# A nanobody against a SAM domain-containing protein from Pleosporales

The nanobody covers a largely helical patch on its target, a SAM domain-containing protein from Pleosporales. A short helix presents proline and tyrosine rings among charged and polar side chains, and nearby loops and helical residues from earlier in the chain complete the surface. Every structure and binding outcome here is computed, and none is measured.

Target sequence: MSFRALPQSADRKTLFAKLGLNDQVHRLMLEEAARSRDRLSIDPQNLTPHAKSNARVAQPYKWDQLSEMAKYSAQKDLAKYASEYTKPYYEQGWWTNGDNEENWVARWYLWHSFRYRDNRDNRGQVCE

Starting nanobody: EVQLVESGGGLVQAGGSLRLSCVASGIIISGVLMAWYRQPPGNERDWVATIQGGRTRYADSVKGRFTVSRDNAKNTLYLQMNSLEPEDTATYYCWDPNNMIWGQGTLVTVSS

Residues are numbered sequentially along each chain, without an antibody numbering scheme.

In the starting model, binder Leu33, Ala35 and Pro97 gather around target Pro88. Binder Tyr37, Arg45 and Trp102 meet target Glu84, while binder Trp47 lies against target Lys87 and Glu91. The CDR2 residues Arg55 and Arg57 reach toward target Trp94, and CDR3 extends to target Asn22, Gln24 and Tyr85. Each variant is made from the best design so far, called the parent, and is compared with it.

## CDR3 and CDR2 around the Pro88 helix

The T50R+R55S+P97F variant, set against the starting design, is predicted to be a far weaker binder. In the parent, Thr50 grazes target Pro88, Pro97 rests on target Pro88 and Tyr89, and Arg55 hydrogen-bonds to the target backbone at Gln92 and Trp94. The variant cannot be placed reliably on the target. Larger side chains may crowd the helix, but their effect cannot be separated from the loss of Arg55.

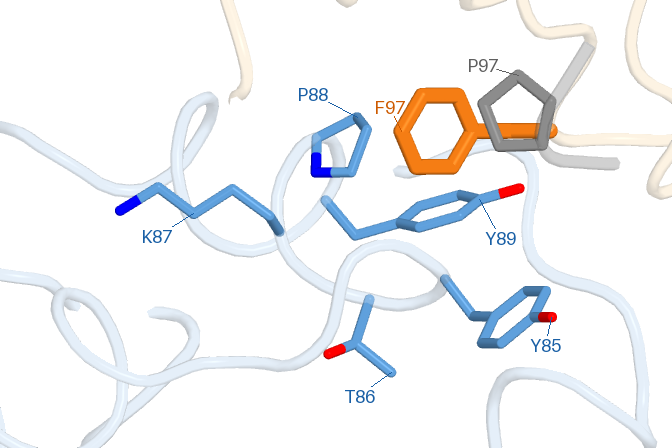
P97F laid onto the parent's pose near target Pro88 and Tyr89, with the old side chain gray, the new one orange and target residues blue. Here and below, any dashes link polar atoms that lie close in one sampled model; a bond that most other predictions lack is treated as absent in the text.

The P97G variant seems, in the prediction, to bind more strongly than the parent. The proline's packing on target Pro88 and Tyr89 gives way to hydrogen bonds from the Gly97 backbone to target Asn22 and Tyr89, and binder Trp95 now lies against both rings. Glycine has the backbone NH and flexibility that proline lacks, which plausibly lets CDR3 settle closer. The gain comes despite lost polar contacts, including binder Arg57's salt bridge with target Glu91. This variant becomes the parent.

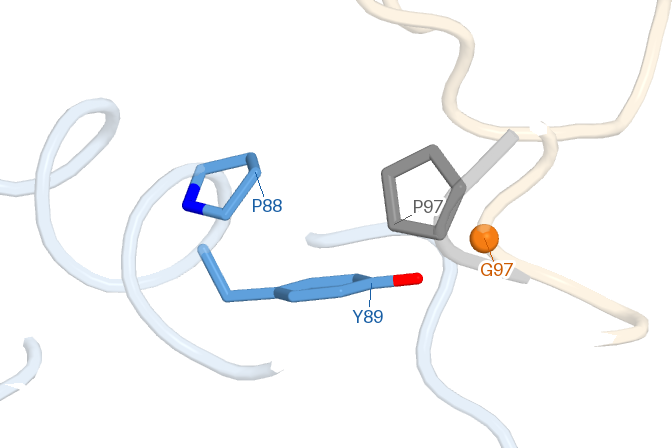
P97G beside target Pro88 and Tyr89.

If the binder undergoes Q52N+R55I+G97N, its complex is expected to form far less readily. The parent's Gln52 touches target Leu19, its Arg55 meets target Phe3 and Gln92, and its Gly97 bonds to target Asn22 and Tyr89. No dependable model shows what replaces these contacts, though a side chain at position 97 may obstruct the backbone's approach.

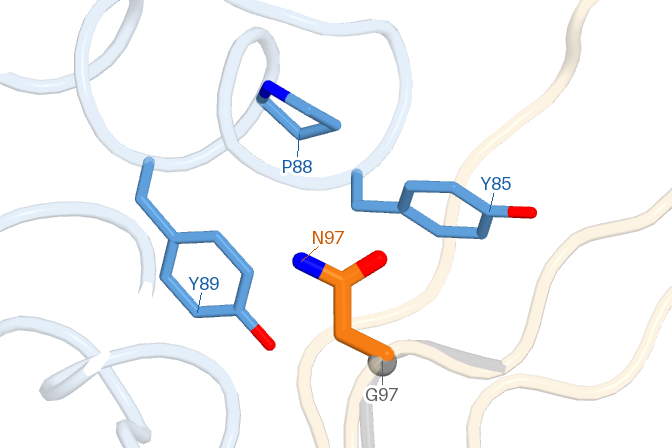
G97N overlaid on the parent's pose, with target Tyr85, Pro88 and Tyr89.

Compared with the parent, R55K+N98L+M100A is a far weaker predicted binder, and its placement is uncertain. Lysine keeps the charge of Arg55 but lacks its flat guanidinium group, and alanine is probably too short to match Met100's reach to target Gln24, Val25 and Tyr85. Binder Asn98, whose backbone bonds to target Asn22, changes too, so the cause is unresolved.

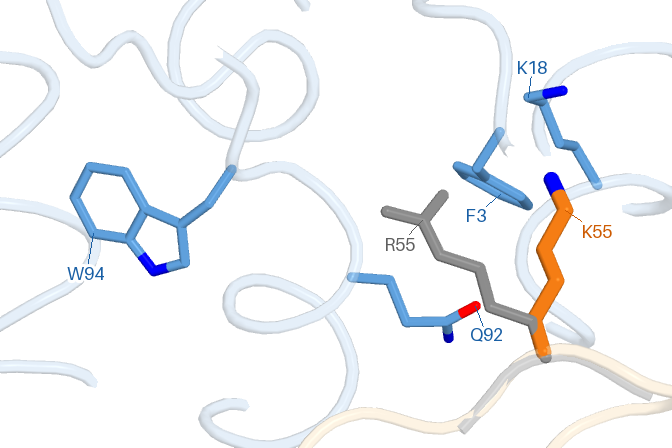
R55K superimposed on the parent's pose, with target Phe3, Lys18, Gln92 and Trp94.

## CDR1 and the edges of the patch

The A35V variant appears in the model to bind less strongly than the parent. Ala35 only brushes target Pro88, whereas valine packs against it, and binder Trp95 loses its own contact with that proline. The extra bulk may displace a more useful partner, so filling space need not help.

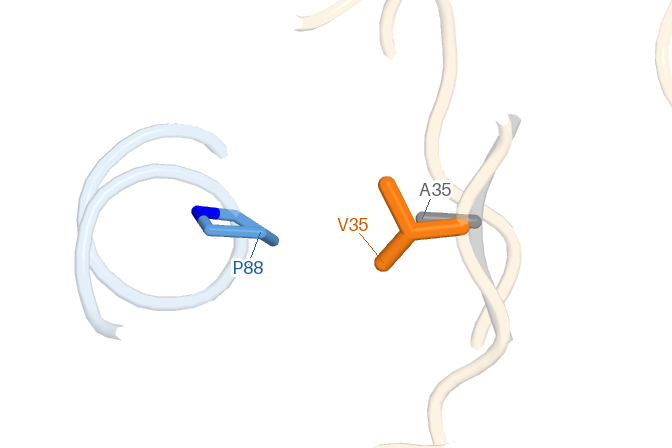
A35V next to target Pro88.

With L33I+R55M+M100N, the complex is predicted to form far less readily. These mutations alter Leu33 over target Pro88 and Tyr89, remove the binder's charge near target Phe3 and Gln92, and put a short amide where Met100 meets target Val25 and Tyr85. The variant has no trustworthy binding geometry, and any of the changes could contribute.

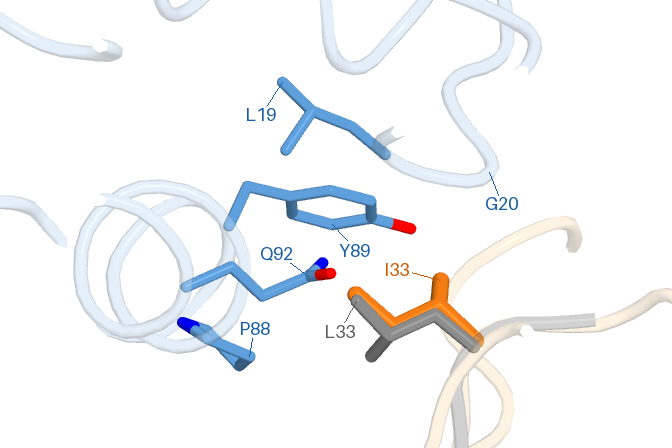
L33I laid onto the parent's pose, among target Leu19, Pro88, Tyr89 and Gln92.

The V32H variant, set against the parent, is computed to be a roughly equivalent binder. Neither valine nor histidine keeps a steady contact with the target, which probably explains the tolerance. Binder Arg57 regains its salt bridge with target Glu91 and binder Trp102 reaches target Tyr85, without clear benefit. The parent stays.

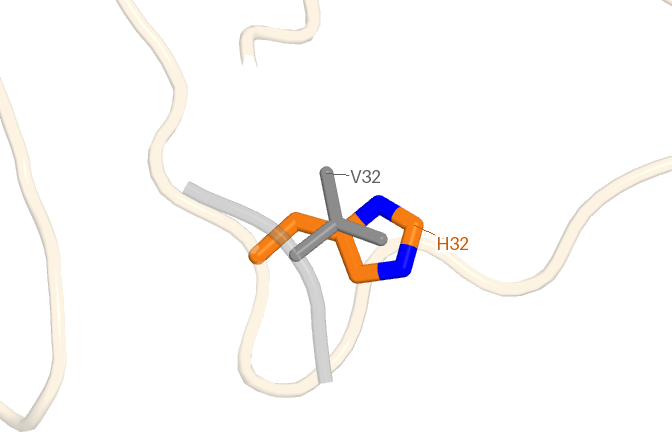
V32H, with no target residue close enough to draw.

The prediction suggests that R55P+N98G+M100L binds about as strongly as the parent, which is again retained. Pro55 still touches target Phe3, and although the arginine's hydrogen bond to the backbone of target Gln92 goes, binder Arg57 now supplies one. Gly98 preserves the backbone bond to target Asn22, and Leu100 keeps target Gln24 and Tyr85 while giving up Val25. None of the replaced side chains seems indispensable, at least in this combination.

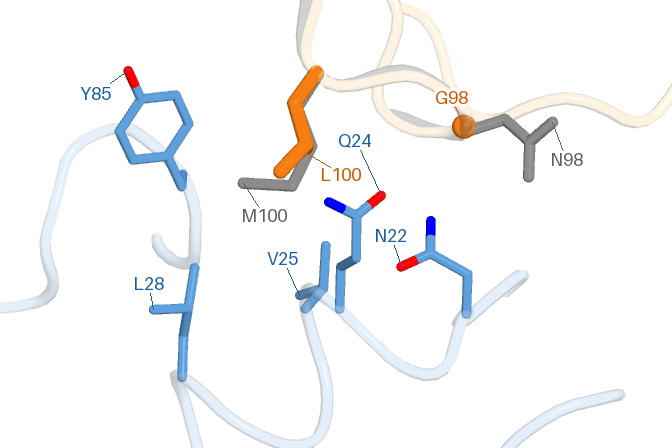
M100L and N98G near target Asn22, Gln24, Val25 and Tyr85.

## The binder positions around target Tyr89

If the binder takes L33I alone, the complex is expected to form less readily. Isoleucine retains leucine's contacts with target Pro88 and Tyr89 and adds Gln92, and binder Arg57 pairs with target Glu91 again. However, binder Gly97 loses its hydrogen bond to target Asn22. The altered shape may shift the neighbouring CDR3, costing more than the new contacts return.

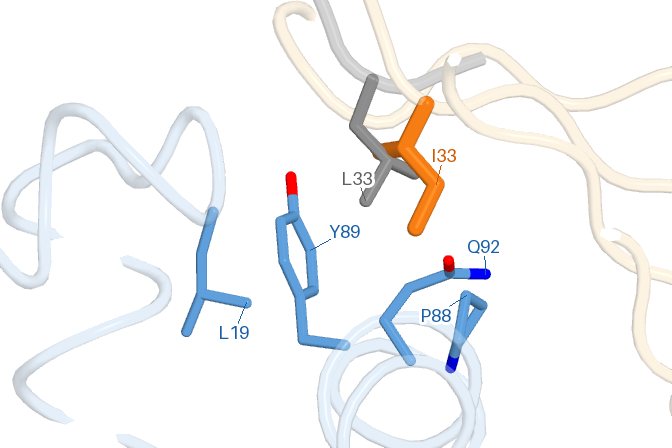
L33I with target Leu19, Pro88, Tyr89 and Gln92.

Relative to the parent, G97Q+N98R+M100V is modelled as a far weaker binder. This stretch of CDR3 supplies the parent's backbone bonds to target Asn22 and Tyr89 and its packing around target Val25. Long side chains at 97 and 98 may prevent that fit, but the variant's position is too uncertain to confirm it.

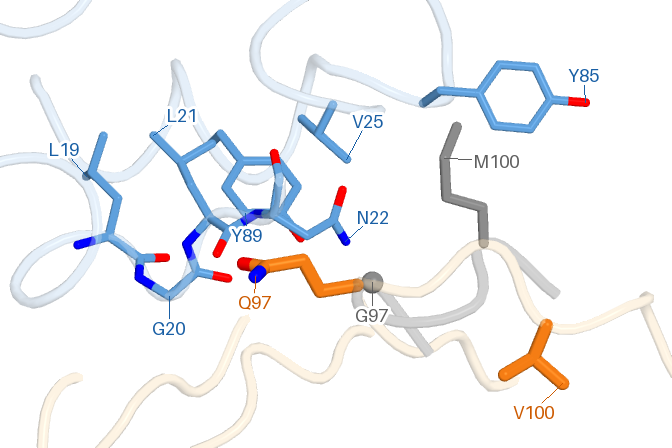
G97Q and M100V overlaid on the parent's pose, near target Asn22, Val25, Tyr85 and Tyr89.

It seems from the prediction that L33S+R57Q+N98Q binds far less strongly than the parent, and no reliable complex emerges. Serine offers little of the nonpolar surface that Leu33 lays on target Pro88 and Tyr89, and R57Q removes a positive charge beside target Glu91. Either could matter, as could the change at binder position 98, next to target Asn22.

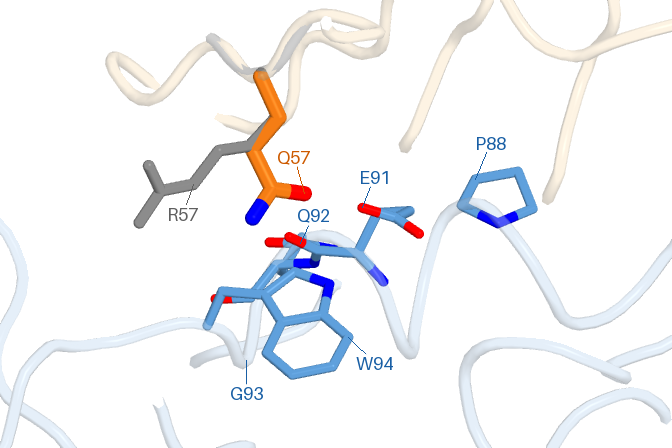
R57Q placed on the parent's pose, with target Glu91, Gln92 and Trp94.

After L33Y+R55I+R57K, the complex is predicted to form far less readily. Tyrosine may be too large for Leu33's place against target Pro88 and Tyr89, while the CDR2 arginines facing target Phe3, Glu91 and Gln92 are both replaced. Without a credible model of the bound variant, these explanations remain open.

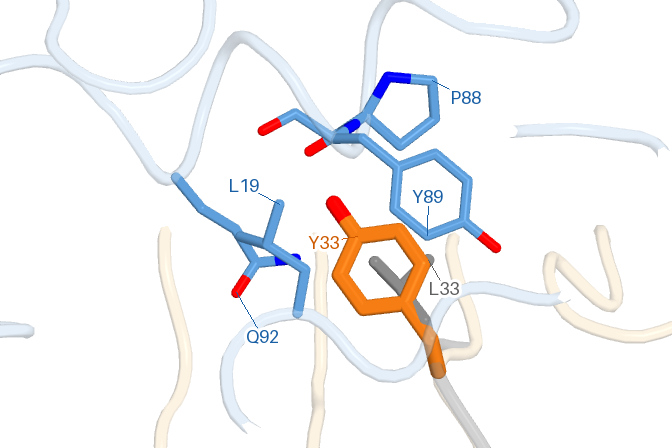
L33Y beside target Leu19, Pro88, Tyr89 and Gln92.

The G97N variant, set against the parent, is a far weaker predicted binder. This mutation alone leaves the nanobody without a well-defined placement. Gly97's backbone bonds to target Asn22 and Tyr89 probably need a closeness or conformation that asparagine cannot manage. The same mutation could account for the earlier Q52N+R55I+G97N result, which therefore says little about its other mutations.

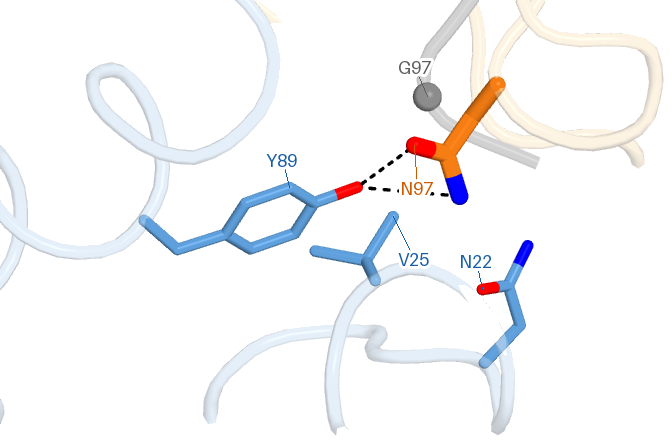
G97N with target Asn22, Val25 and Tyr89.

## The loops facing target Leu19 and Gln24

The Q52N+G97P+M100R variant appears, by computation, to bind far less strongly than the parent. Proline removes the backbone NH at 97, arginine brings charge to Met100's site by target Val25 and Tyr85, and Q52N shortens the side chain touching target Leu19. The new contacts cannot be determined. Since the starting design docks with Pro97, proline may be only part of the explanation.

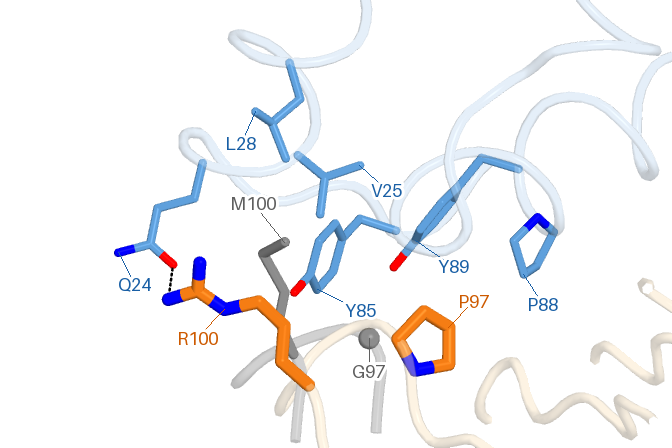
M100R and G97P near target Gln24, Val25, Tyr85, Pro88 and Tyr89.

If the binder undergoes L33V+Q52N+N98S, its complex is expected to form more readily. Where Gln52 simply leans on target Leu19, Asn52 hydrogen-bonds to the target backbone at Lys18 and Leu19 and also to target Gln92. Val33 keeps target Tyr89 and trades Pro88 for Gly20, Ser98 preserves the backbone bond to target Asn22, and binder Arg57 gains one to the backbone of target Gln92. The shorter amide at 52 seems well suited to bridging separate target segments, although its contribution is not isolated. All three mutations carry forward.

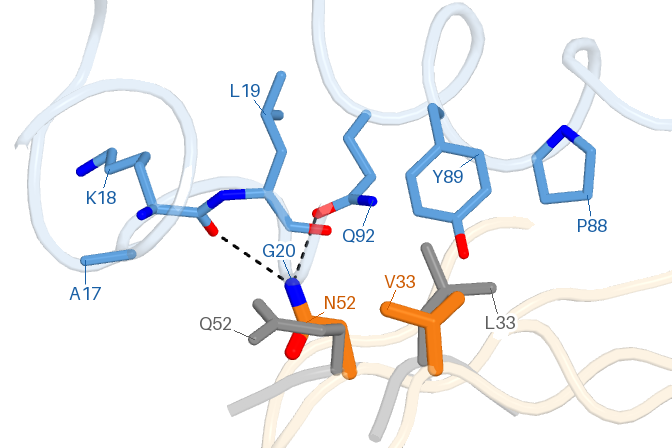
Q52N and L33V with target Lys18, Leu19, Gly20, Tyr89 and Gln92.

Against this new parent, V32H+G53E+M100L is predicted to be a stronger binder. Positions 32 and 53 make no lasting target contact before or after, and Leu100 keeps target Gln24 while losing methionine's contacts with Val25 and Tyr85. The contacts do not explain the gain. V32H and M100L each appear in neutral variants of an earlier parent, but that is not enough to credit G53E. This variant becomes the parent.

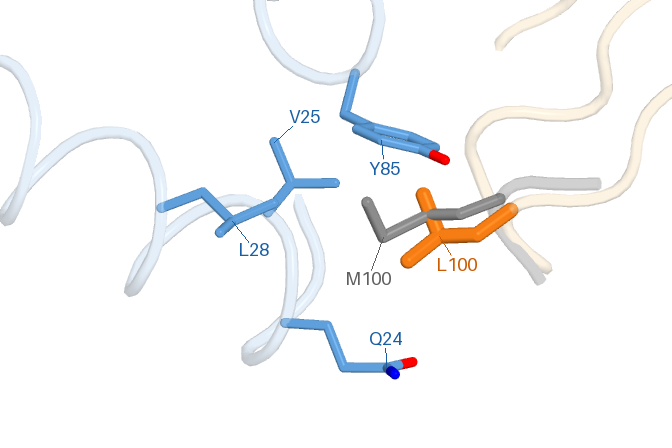
M100L beside target Gln24, Val25, Leu28 and Tyr85.

The model suggests that V33L+N52D+G97P binds far less strongly than the parent, with no convincing bound arrangement. Aspartate cannot donate hydrogen bonds to the backbone of target Lys18 and Leu19 as Asn52 can, and proline lacks Gly97's NH near target Asn22 and Tyr89. Both losses are plausible causes, and leucine also adds bulk where Val33 meets target Gly20.

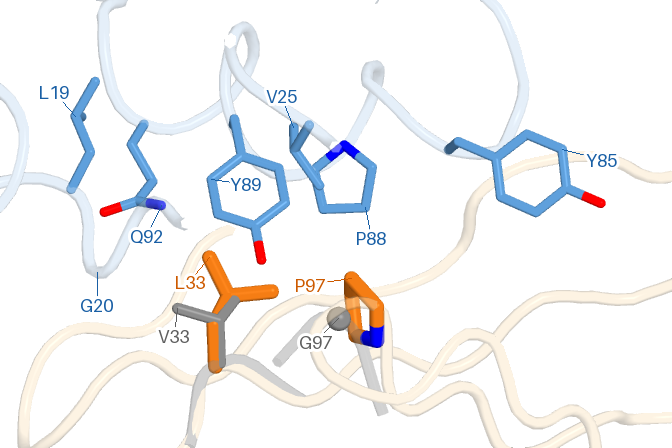
V33L and G97P laid onto the parent's pose, near target Leu19, Gly20, Pro88 and Tyr89.

With N52F+G97P+S98P, the complex is predicted to form less readily. Phe52 lies across target Lys18, Leu19, Gly20 and Gln92 without asparagine's hydrogen bonds. Pro97 exchanges glycine's backbone bonds for packing on target Pro88 and Tyr89, and binder Trp95 leaves those rings and bonds to the backbone of target Glu84. Pro98 keeps the backbone bond to target Asn22, and binder Leu100 reaches target Tyr85. The added packing apparently does not repay what is lost, and the parent stays.

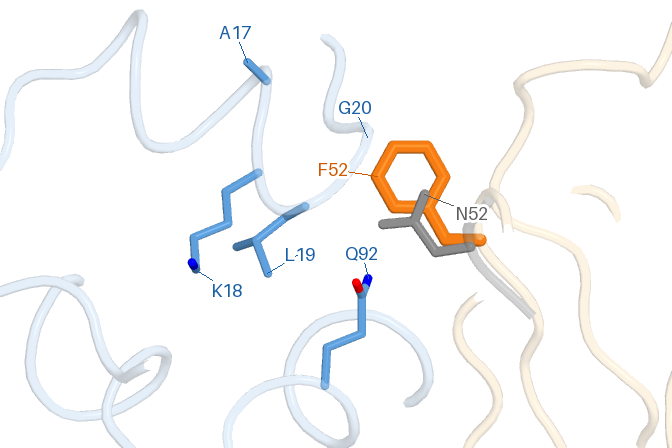
N52F with target Lys18, Leu19, Gly20 and Gln92.

## The interface as a whole

The best design is V32H+L33V+Q52N+G53E+P97G+N98S+M100L. It is predicted to bind far better than the starting nanobody, and its interface is modelled with confidence.

Final nanobody: EVQLVESGGGLVQAGGSLRLSCVASGIIISGHVMAWYRQPPGNERDWVATINEGRTRYADSVKGRFTVSRDNAKNTLYLQMNSLEPEDTATYYCWDGSNLIWGQGTLVTVSS

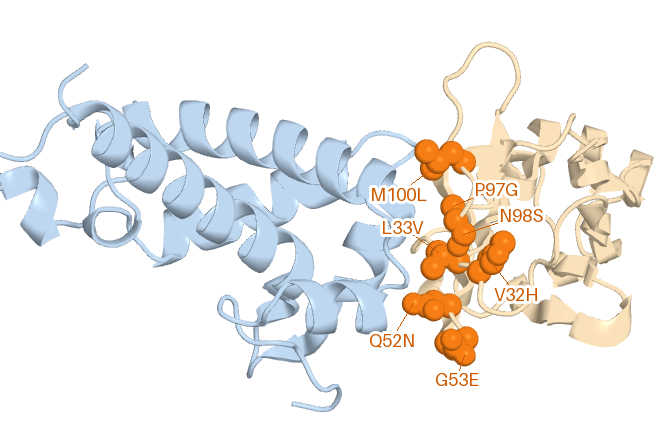
The whole final complex, with the target pale blue, the binder pale orange and side chains that differ from the start as orange spheres.

The predictions favor a binder that fits closely around target Pro88 and Tyr89 and hydrogen-bonds to the surface beside them. The clearest preference is for glycine at binder position 97, where the backbone bonds to target Asn22 and Tyr89 and seems to leave room for binder Trp95. Alanine is favored over valine at binder position 35. Val33, Asn52 and Ser98 are favored as a set, with the short amide linking the backbone of target Lys18 and Leu19 to target Gln92.

Binder Tyr37, Arg45 and Trp102 hold target Glu84, while binder Trp47 and Arg57 cover the region around target Glu91. These aromatic and positively charged side chains suit the modelled surface, though none is tested alone. There appears to be more freedom at binder position 32, at 98, which bonds through its backbone, and at 100, where methionine and leucine both fit.

The predictions argue against replacing binder Gly97, adding bulk at 35 or using isoleucine at 33. More tentatively, they disfavor a side chain at 52 that cannot donate hydrogen bonds. Extra packing is best avoided where it costs the CDR3 backbone its hydrogen bonds or moves binder Trp95 off the target helix.